# Substitutions in a nanobody designed against a HigA antidote protein

The starting design is a nanobody (VHH) of 124 residues, directed against a HigA family addiction module antidote protein from Spirochaetota. It has no reliably modelled position on this target, so its contacts cannot be assigned. All structures here are computed rather than measured, as is every judgement that a substitution strengthens, weakens or maintains binding.

Target sequence: MDEKFELPKIGDILVEEFLEPLEITPYRLAKDLGVSTSSILDLVHNKRKISVEMALRLSKYFGTTSKFWLNMQNELDLREMQEKLEKELDKIPNCKKTA

Starting nanobody sequence: EVQVVESGGGLVQPGGSLRLSCAASGFSFDNSVQLLAWYRQAPGNQHERVAIITNGGKTFYRDSVKGRFTISRDNAKNTGYLQMNSLKSEDTAVYYCATLNLTVVGREFSLKYWGQGTQVTVSS

Modelled complex:
């Protein structure tokens, strides 16, 4: 099922692995979390990243571990950015020490 | 190494019961498995999601199995279960356990792990 190296975005994981299987609409999620519907829609459409506050709300609501959403987001962002910046990062020298 | 292995399938008459198990190794349910799901596939069909349980214990069931199937997880044993009661011929399929967890091995990134499946056959 997840054989490709194309990485999902965090909003895709929220929709495909949580909202759709649990039959929760973005409207219901926003109401239950106590946030605006637009905040959830922006997250679902990958228009914004998950904040620490949102991550805590999602973790409580779904019963995931407290750091799940942030750890997932960080891993996805690092892999994407490392790929995009590979040539530029290769140009950065290692920090040098002097005796 | 991260693995899941399904067991507990078999041949049963309509109205019978089976309990499927999903044993995990290489990771702990307590710390990493955010969702555990059971899927099934009959010959010629796509996989269909049957039941889901989250780390916090929320559950979802496909309408056709609601009231007959119960998903559970025992984190101390690293094992998930699907109790299937009042089985019907339509439930005949290979049943697969899937776990949602983050695992990084070298350059590989994996969100879901699947087992090899266990056959459930319901016939008179």
């Amino acid at each position: 099922m997840d054989e490709k190296f194309e990485l999902p975005k965090i909003g895709d994981i929220l929709v495909e692995e949580f909202l759709e299987p649990l039959e929760i609409t973005p409207y219901r999620l926003a109401k239950d979390l106590g946030v605006s519907t637009s905040s959830i829609l922006d997250l679902v459409h990958n228009k914004r990243k998950i904040s620490v506050e949102m991550a805590l709300r999602l973790s409580k609501y779904f019963g995931t571990t407290s750091k799940f959403w942030l750890n997932m987001q960080n891993e996805l962002d690092l892999r994407e950015m490392q790929e995009k910046l590979e040539k530029e990062l290769d140009k950065i020298p290692n920090c040098k020490k002097t005796a | 190494e991260v693995q899941v292995v399904e067991s507990g399938g078999g041949l049963v008459q309509p109205g019978g019961s089976l309990r499927l198990s999903c044993a995990a190794s290489g990771f702990s349910f307590d710390n990493s498995v955010q969702l555990l799901a059971w899927y099934r596939q009959a010959p010629g069909n796509q996989h269909e999601r049957v039941a889901i349980i989250t780390n916090g214990g929320k559950t979802f069931y496909r309408d056709s199995v609601k009231g007959r199937f119960t998903i559970s997880r025992d984190n101390a044993k690293n094992t998930g279960y699907l109790q299937m009661n009042s089985l019907k011929s339509e439930d005949t399929a290979v049943y697969y356990c899937a776990t949602l967890n983050l695992t990084v091995v070298g350059r590989e990134f994996s969100l879901k792990y699947w087992g090899q499946g266990t056959q459930v056959t319901v016939s008179s």

Residues are numbered sequentially along each chain, not by an antibody scheme. Every substitution is in the nanobody, and each design is built on and compared with the baseline, the best design up to that point.

## N55R

Replacing N55 in CDR2 with arginine decreases predicted affinity. A small neutral amide becomes a long, positively charged side chain, but neither version can be placed with confidence, so contacts offer no explanation. The starting design remains the baseline.

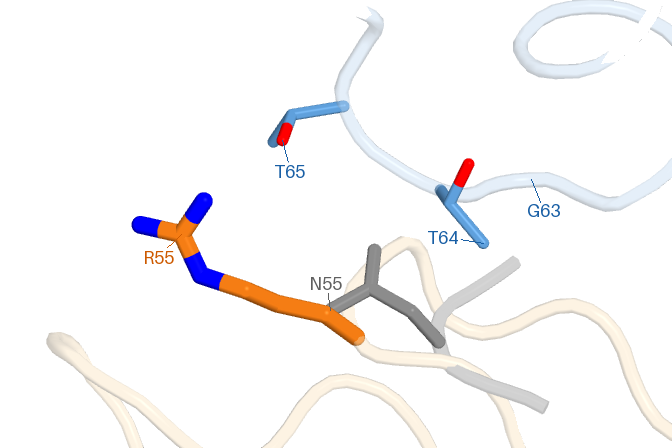
N55R is shown with the old side chain in gray, the new one in orange, and target residues G63, T64 and T65 in blue. These views use one predicted model apiece and draw its polar contacts as dashes; a bond that most other predictions lack is treated as absent in the text.

## Q34L

Q34L, in CDR1, is predicted to be damaging and is not kept. Leucine has roughly the bulk of glutamine but no side-chain hydrogen bonding. Whether that matters is unclear while the orientation of the nanobody is unresolved.

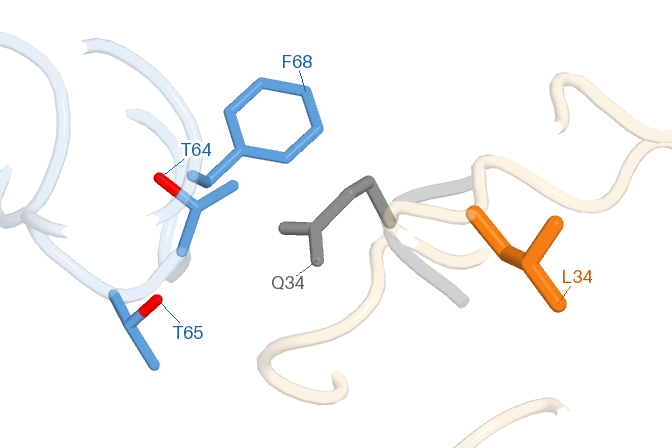
Q34L is shown with target residues T64, T65 and F68.

## D30E and L100E

Combining D30E in CDR1 with L100E in CDR3 is predicted to destabilize the complex, and both are dropped. The first lengthens an acidic side chain, while the second puts a charge in place of a hydrophobic group. There is no dependable structure, and their effects cannot be separated.

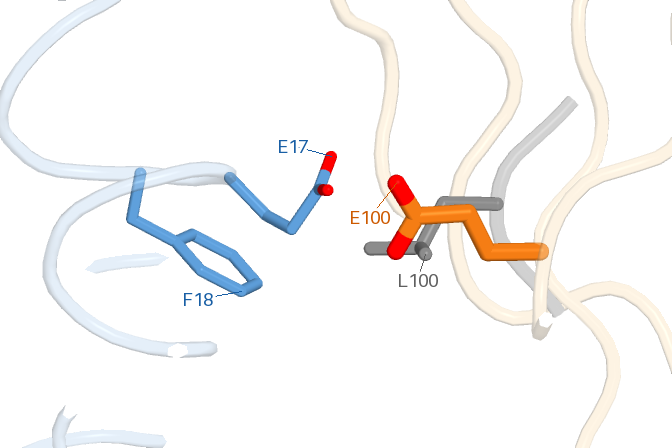
L100E is shown with target residues E17 and F18.

## I52K

With I52K in CDR2, predicted affinity decreases, so isoleucine stays. A branched hydrophobic side chain gives way to a flexible, charged one, but the modelled complex is too uncertain to supply a cause.

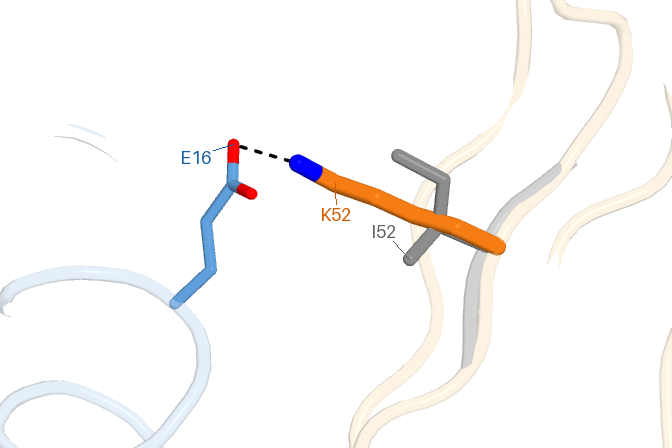
I52K is shown with target residue E16, with the old binder laid onto the new pose.

## L111D

The CDR3 substitution L111D is predicted to be damaging, leaving the baseline unchanged. Aspartate is generally much more costly to bury than leucine, although without a settled placement this is only a possible reason.

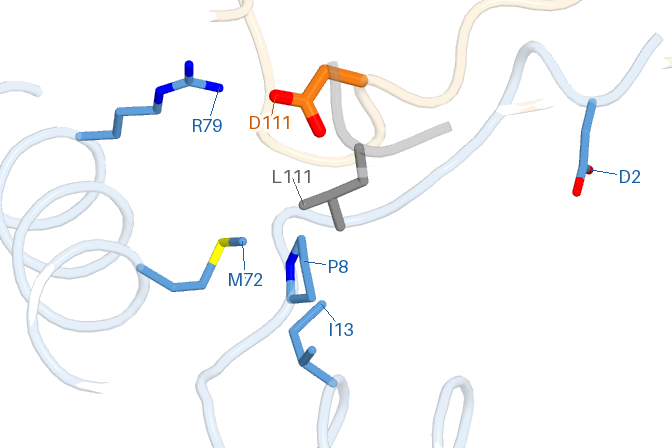
L111D is shown with target residues D2, P8, I13, M72 and R79.

## F60N

F60N, in CDR2, greatly increases predicted affinity and gives the new baseline. The nanobody now takes up a well-defined position. Its N60 forms hydrogen bonds with the backbone of target P21 and with target E23, and rests against L22 and E23.

This patch, where a target helix runs into a loop, offers polar partners that an amide can satisfy and a phenyl ring cannot. That match plausibly anchors CDR2, though there are no trustworthy contacts for F60 to compare.

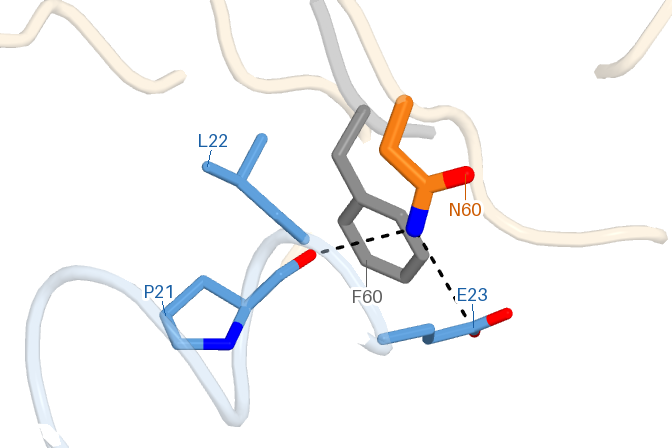
F60N is shown with target residues P21, L22 and E23.

## L35A

Shortening L35 in CDR1 to alanine is predicted to stabilize the complex, and L35A joins F60N in the baseline. Leucine lies against target E17 and F18, whereas alanine only grazes F18. Meanwhile, nanobody I52 gains contact with target L22. Less bulk at position 35 may let the neighbouring surface settle more closely onto this helix, outweighing the local loss.

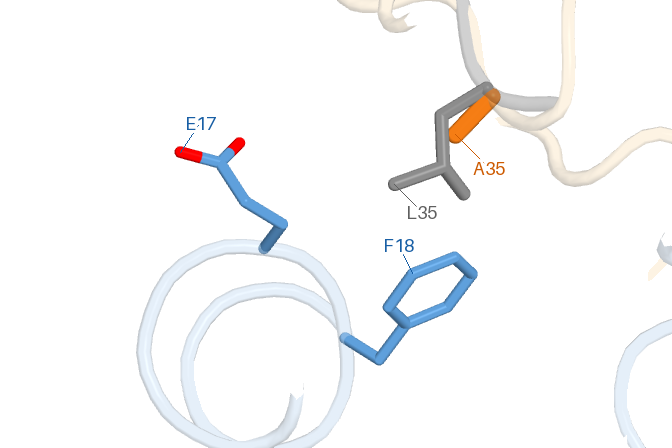
L35A is shown with target residues E17 and F18.

## I52M

Predicted affinity decreases when I52 in CDR2 becomes methionine, and the substitution is not retained. Both side chains meet target P21 and L22, and nanobody G56 even gains a backbone hydrogen bond with target G63. The contacts therefore do not explain the result. One possibility is that the more rigid isoleucine costs less to hold in place than methionine or the earlier lysine.

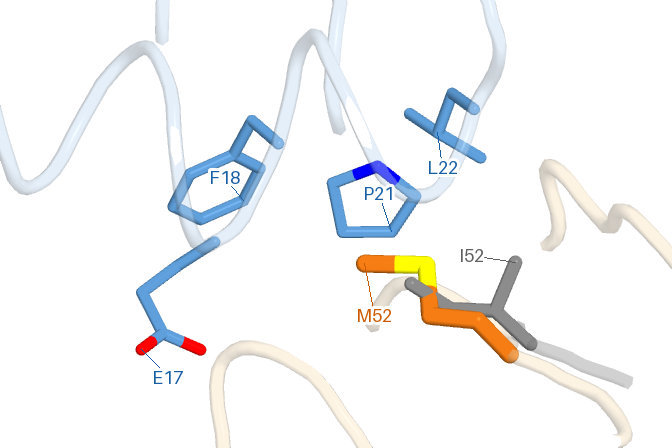
I52M is shown with target residues E17, F18, P21 and L22.

## F109L

F109L, in CDR3, is predicted to destabilize the complex, so phenylalanine stays. Its ring spans target P8, E75, L76 and R79, of which leucine reaches only R79. The backbone of nanobody E108 also loses its hydrogen bond to target R79, and nanobody L111 separates from target F68. Leucine seems too short to cover this surface and support the surrounding loop.

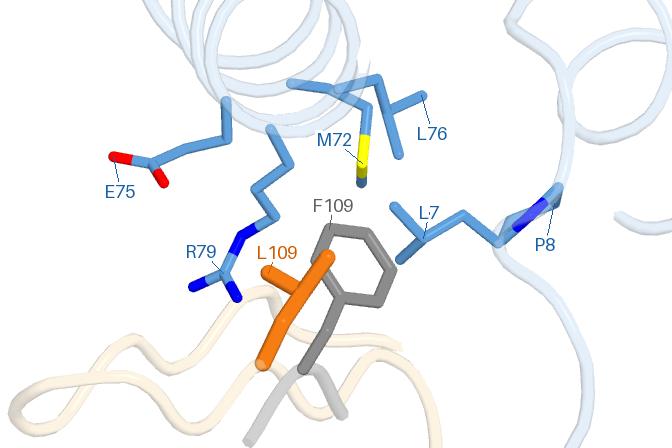
F109L is shown with target residues L7, P8, M72, E75, L76 and R79.

## Q34E

Q34E, in CDR1, is predicted to be tolerated, with no clear gain, and the baseline keeps glutamine. Q34 sits against target T64 and F68 and hydrogen-bonds to the backbone of T65. Glutamate preserves these interactions and adds packing and hydrogen bonding with T65, but nanobody I52 loses contact with target L22.

These changes may offset each other. Together with Q34L, tested on the starting design, the result suggests that hydrogen bonding matters more here than neutrality.

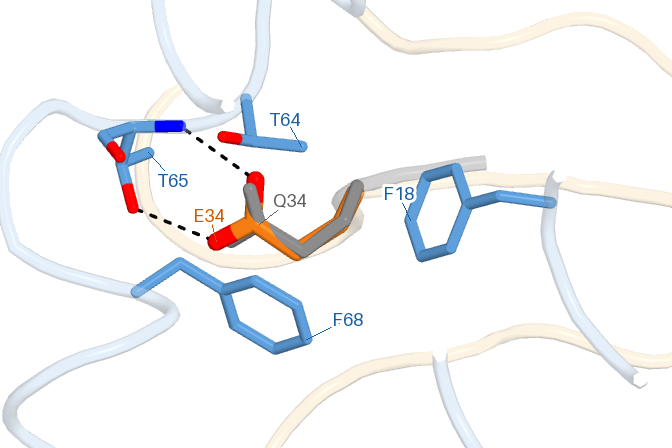
Q34E is shown with target residues F18, T64, T65 and F68.

## T54Y and L100N

The pair T54Y in CDR2 and L100N in CDR3 is predicted to be severely damaging, and neither is carried forward. In the baseline, T54 nestles against target F18 and L22 and hydrogen-bonds to the backbone of target F62, while L100 covers target E17 and F18. The new design can no longer be placed reliably. Tyrosine may be too large for its site, or asparagine too polar beside F18, and either or both could be responsible.

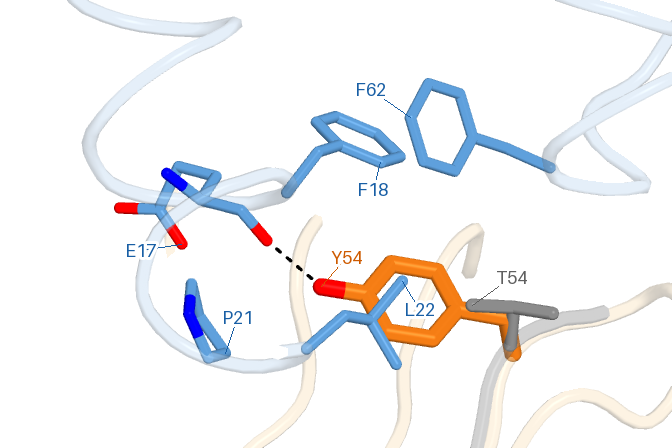
T54Y is shown with target residues E17, F18, P21, L22 and F62.

## T54A

With T54A alone, predicted affinity decreases sharply, and threonine is retained. Alanine makes only marginal contact with target L22 and F62, giving up the packing against F18 and the hydrogen bond to the F62 backbone. Nanobody L111 also loses contact with target M72. Threonine probably suits this site because one compact side chain supplies both a methyl group for the hydrophobic residues and a hydroxyl for the backbone.

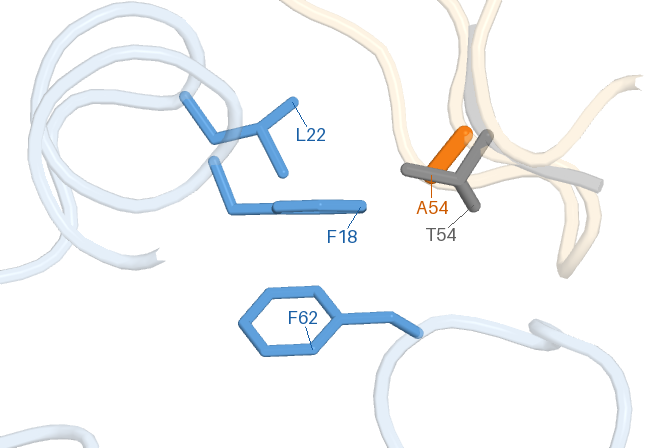
T54A is shown with target residues F18, L22 and F62.

## R107E and F109M

Introducing R107E and F109M together in CDR3 leaves predicted affinity essentially unchanged, and the baseline stands. Position 107 hydrogen-bonds to target R79 through its own backbone, an interaction that survives the charge reversal. M109 keeps the contacts of phenylalanine with target E75, L76 and R79 but not P8, and the backbone of nanobody E108 loses its bond to R79.

Methionine is longer than leucine and may better reproduce the reach of the ring, although compensation between the two substitutions cannot be excluded.

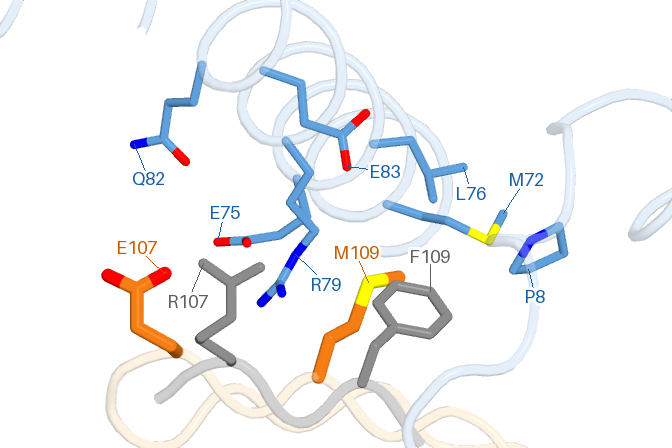
R107E and F109M are shown with target residues including P8, E75, L76 and R79.

## N55R and L111Y

Together, N55R in CDR2 and L111Y in CDR3 are predicted to be advantageous, and both enter the baseline. Like asparagine, R55 touches target G63 and hydrogen-bonds to its backbone, but it also extends along T64 and T65. Y111 retains the contacts of leucine with target I13 and M72 and exchanges F68 for P8. In turn, nanobody F109 loses target P8, and nanobody E108 loses its backbone bond to target R79.

Wider coverage of the target loop and an aromatic ring against proline could each help, but this design does not isolate them. N55R alone decreases predicted affinity in the starting design, so either its effect depends on the other substitutions or L111Y outweighs it.

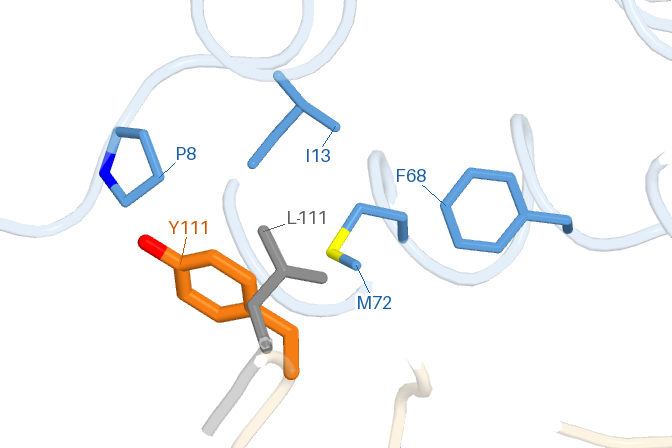
L111Y is shown with target residues P8, I13, F68 and M72.

## G56W

Exchanging G56 in CDR2 for tryptophan is predicted to destabilize the complex, so glycine is kept. The glycine backbone hydrogen-bonds to that of target F62, whereas tryptophan instead leans on target K60 and G63. Nearby, nanobody T54 loses both its contact with target F18 and its bond to F62, and nanobody K58 parts from target Y61. The bulky ring appears to disturb the close fit of CDR2, at a cost its own contacts do not repay.

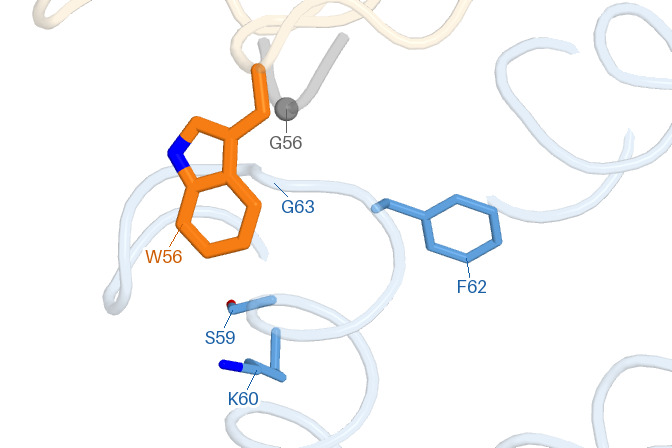
G56W is shown with target residues S59, K60, F62 and G63.

## L100K and R107E

L100K and R107E, both in CDR3, produce a large decrease in predicted affinity and are not adopted. In the baseline, L100 lies against target E17, F18 and F68, and the R107 backbone bonds to target R79. After the substitutions, the nanobody has no well-defined position.

Because R107E is predicted to be tolerated alongside F109M, suspicion falls on lysine, which would bring a charge against aromatic rings. This remains an inference, since position 100 is never changed alone.

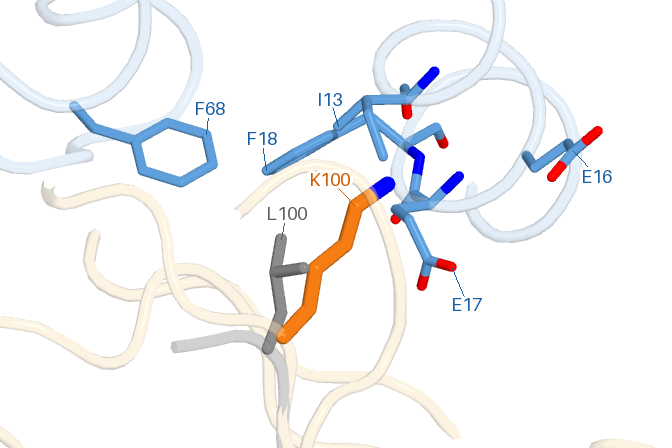
L100K is shown with target residues I13, E16, E17, F18 and F68, with the variant laid onto the earlier design's pose.

## The design with L35A, N55R, F60N and L111Y

The best design of the series carries L35A, N55R, F60N and L111Y. Its predicted affinity is far higher than that of the starting design, and its interface is modelled with confidence.

Final nanobody sequence: EVQVVESGGGLVQPGGSLRLSCAASGFSFDNSVQALAWYRQAPGNQHERVAIITRGGKTNYRDSVKGRFTISRDNAKNTGYLQMNSLKSEDTAVYYCATLNLTVVGREFSYKYWGQGTQVTVSS

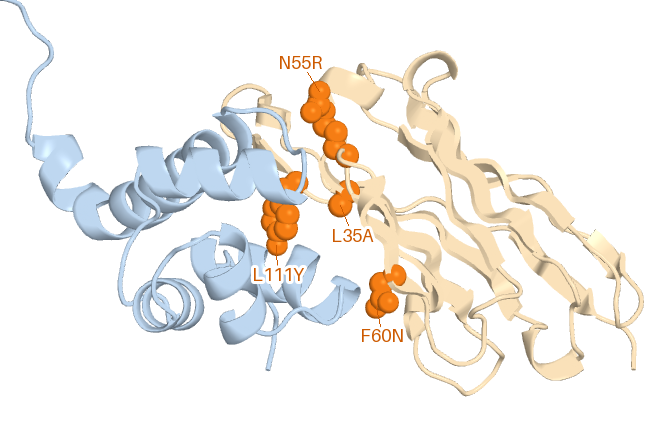
The whole final complex is shown with the target in pale blue, the nanobody in pale orange, and the side chains that differ from the start as orange spheres.

## What the predictions favor

In CDR2, the predictions favor compact residues that hydrogen-bond to the target backbone: N60 at target P21, and T54 and G56 at target F62. Positions 60 and 54 show the largest individual effects. Around them, the preference is for isoleucine at 52 against target P21 and L22, a small residue at 35, and glutamine or glutamate at 34 beside target T65.

In CDR3, the favored side chains are largely hydrophobic: leucine at 100 against target F18 and F68, and phenylalanine, or possibly methionine, at 109 against target L76 and R79. Tyrosine at 111, facing target P8, I13 and M72, is supported only in combination with R55. Nanobody L102 also contacts target N71, M72 and E75, and nanobody K112 forms a salt bridge with target E17, but neither position is varied.

The predictions argue against phenylalanine at 60, bulk at 35 or 56, alanine at 54, leucine at 34 or 109, lysine or methionine at 52, and aspartate at 111. Polar or charged residues at 100 also appear unfavorable, although that evidence comes only from paired substitutions.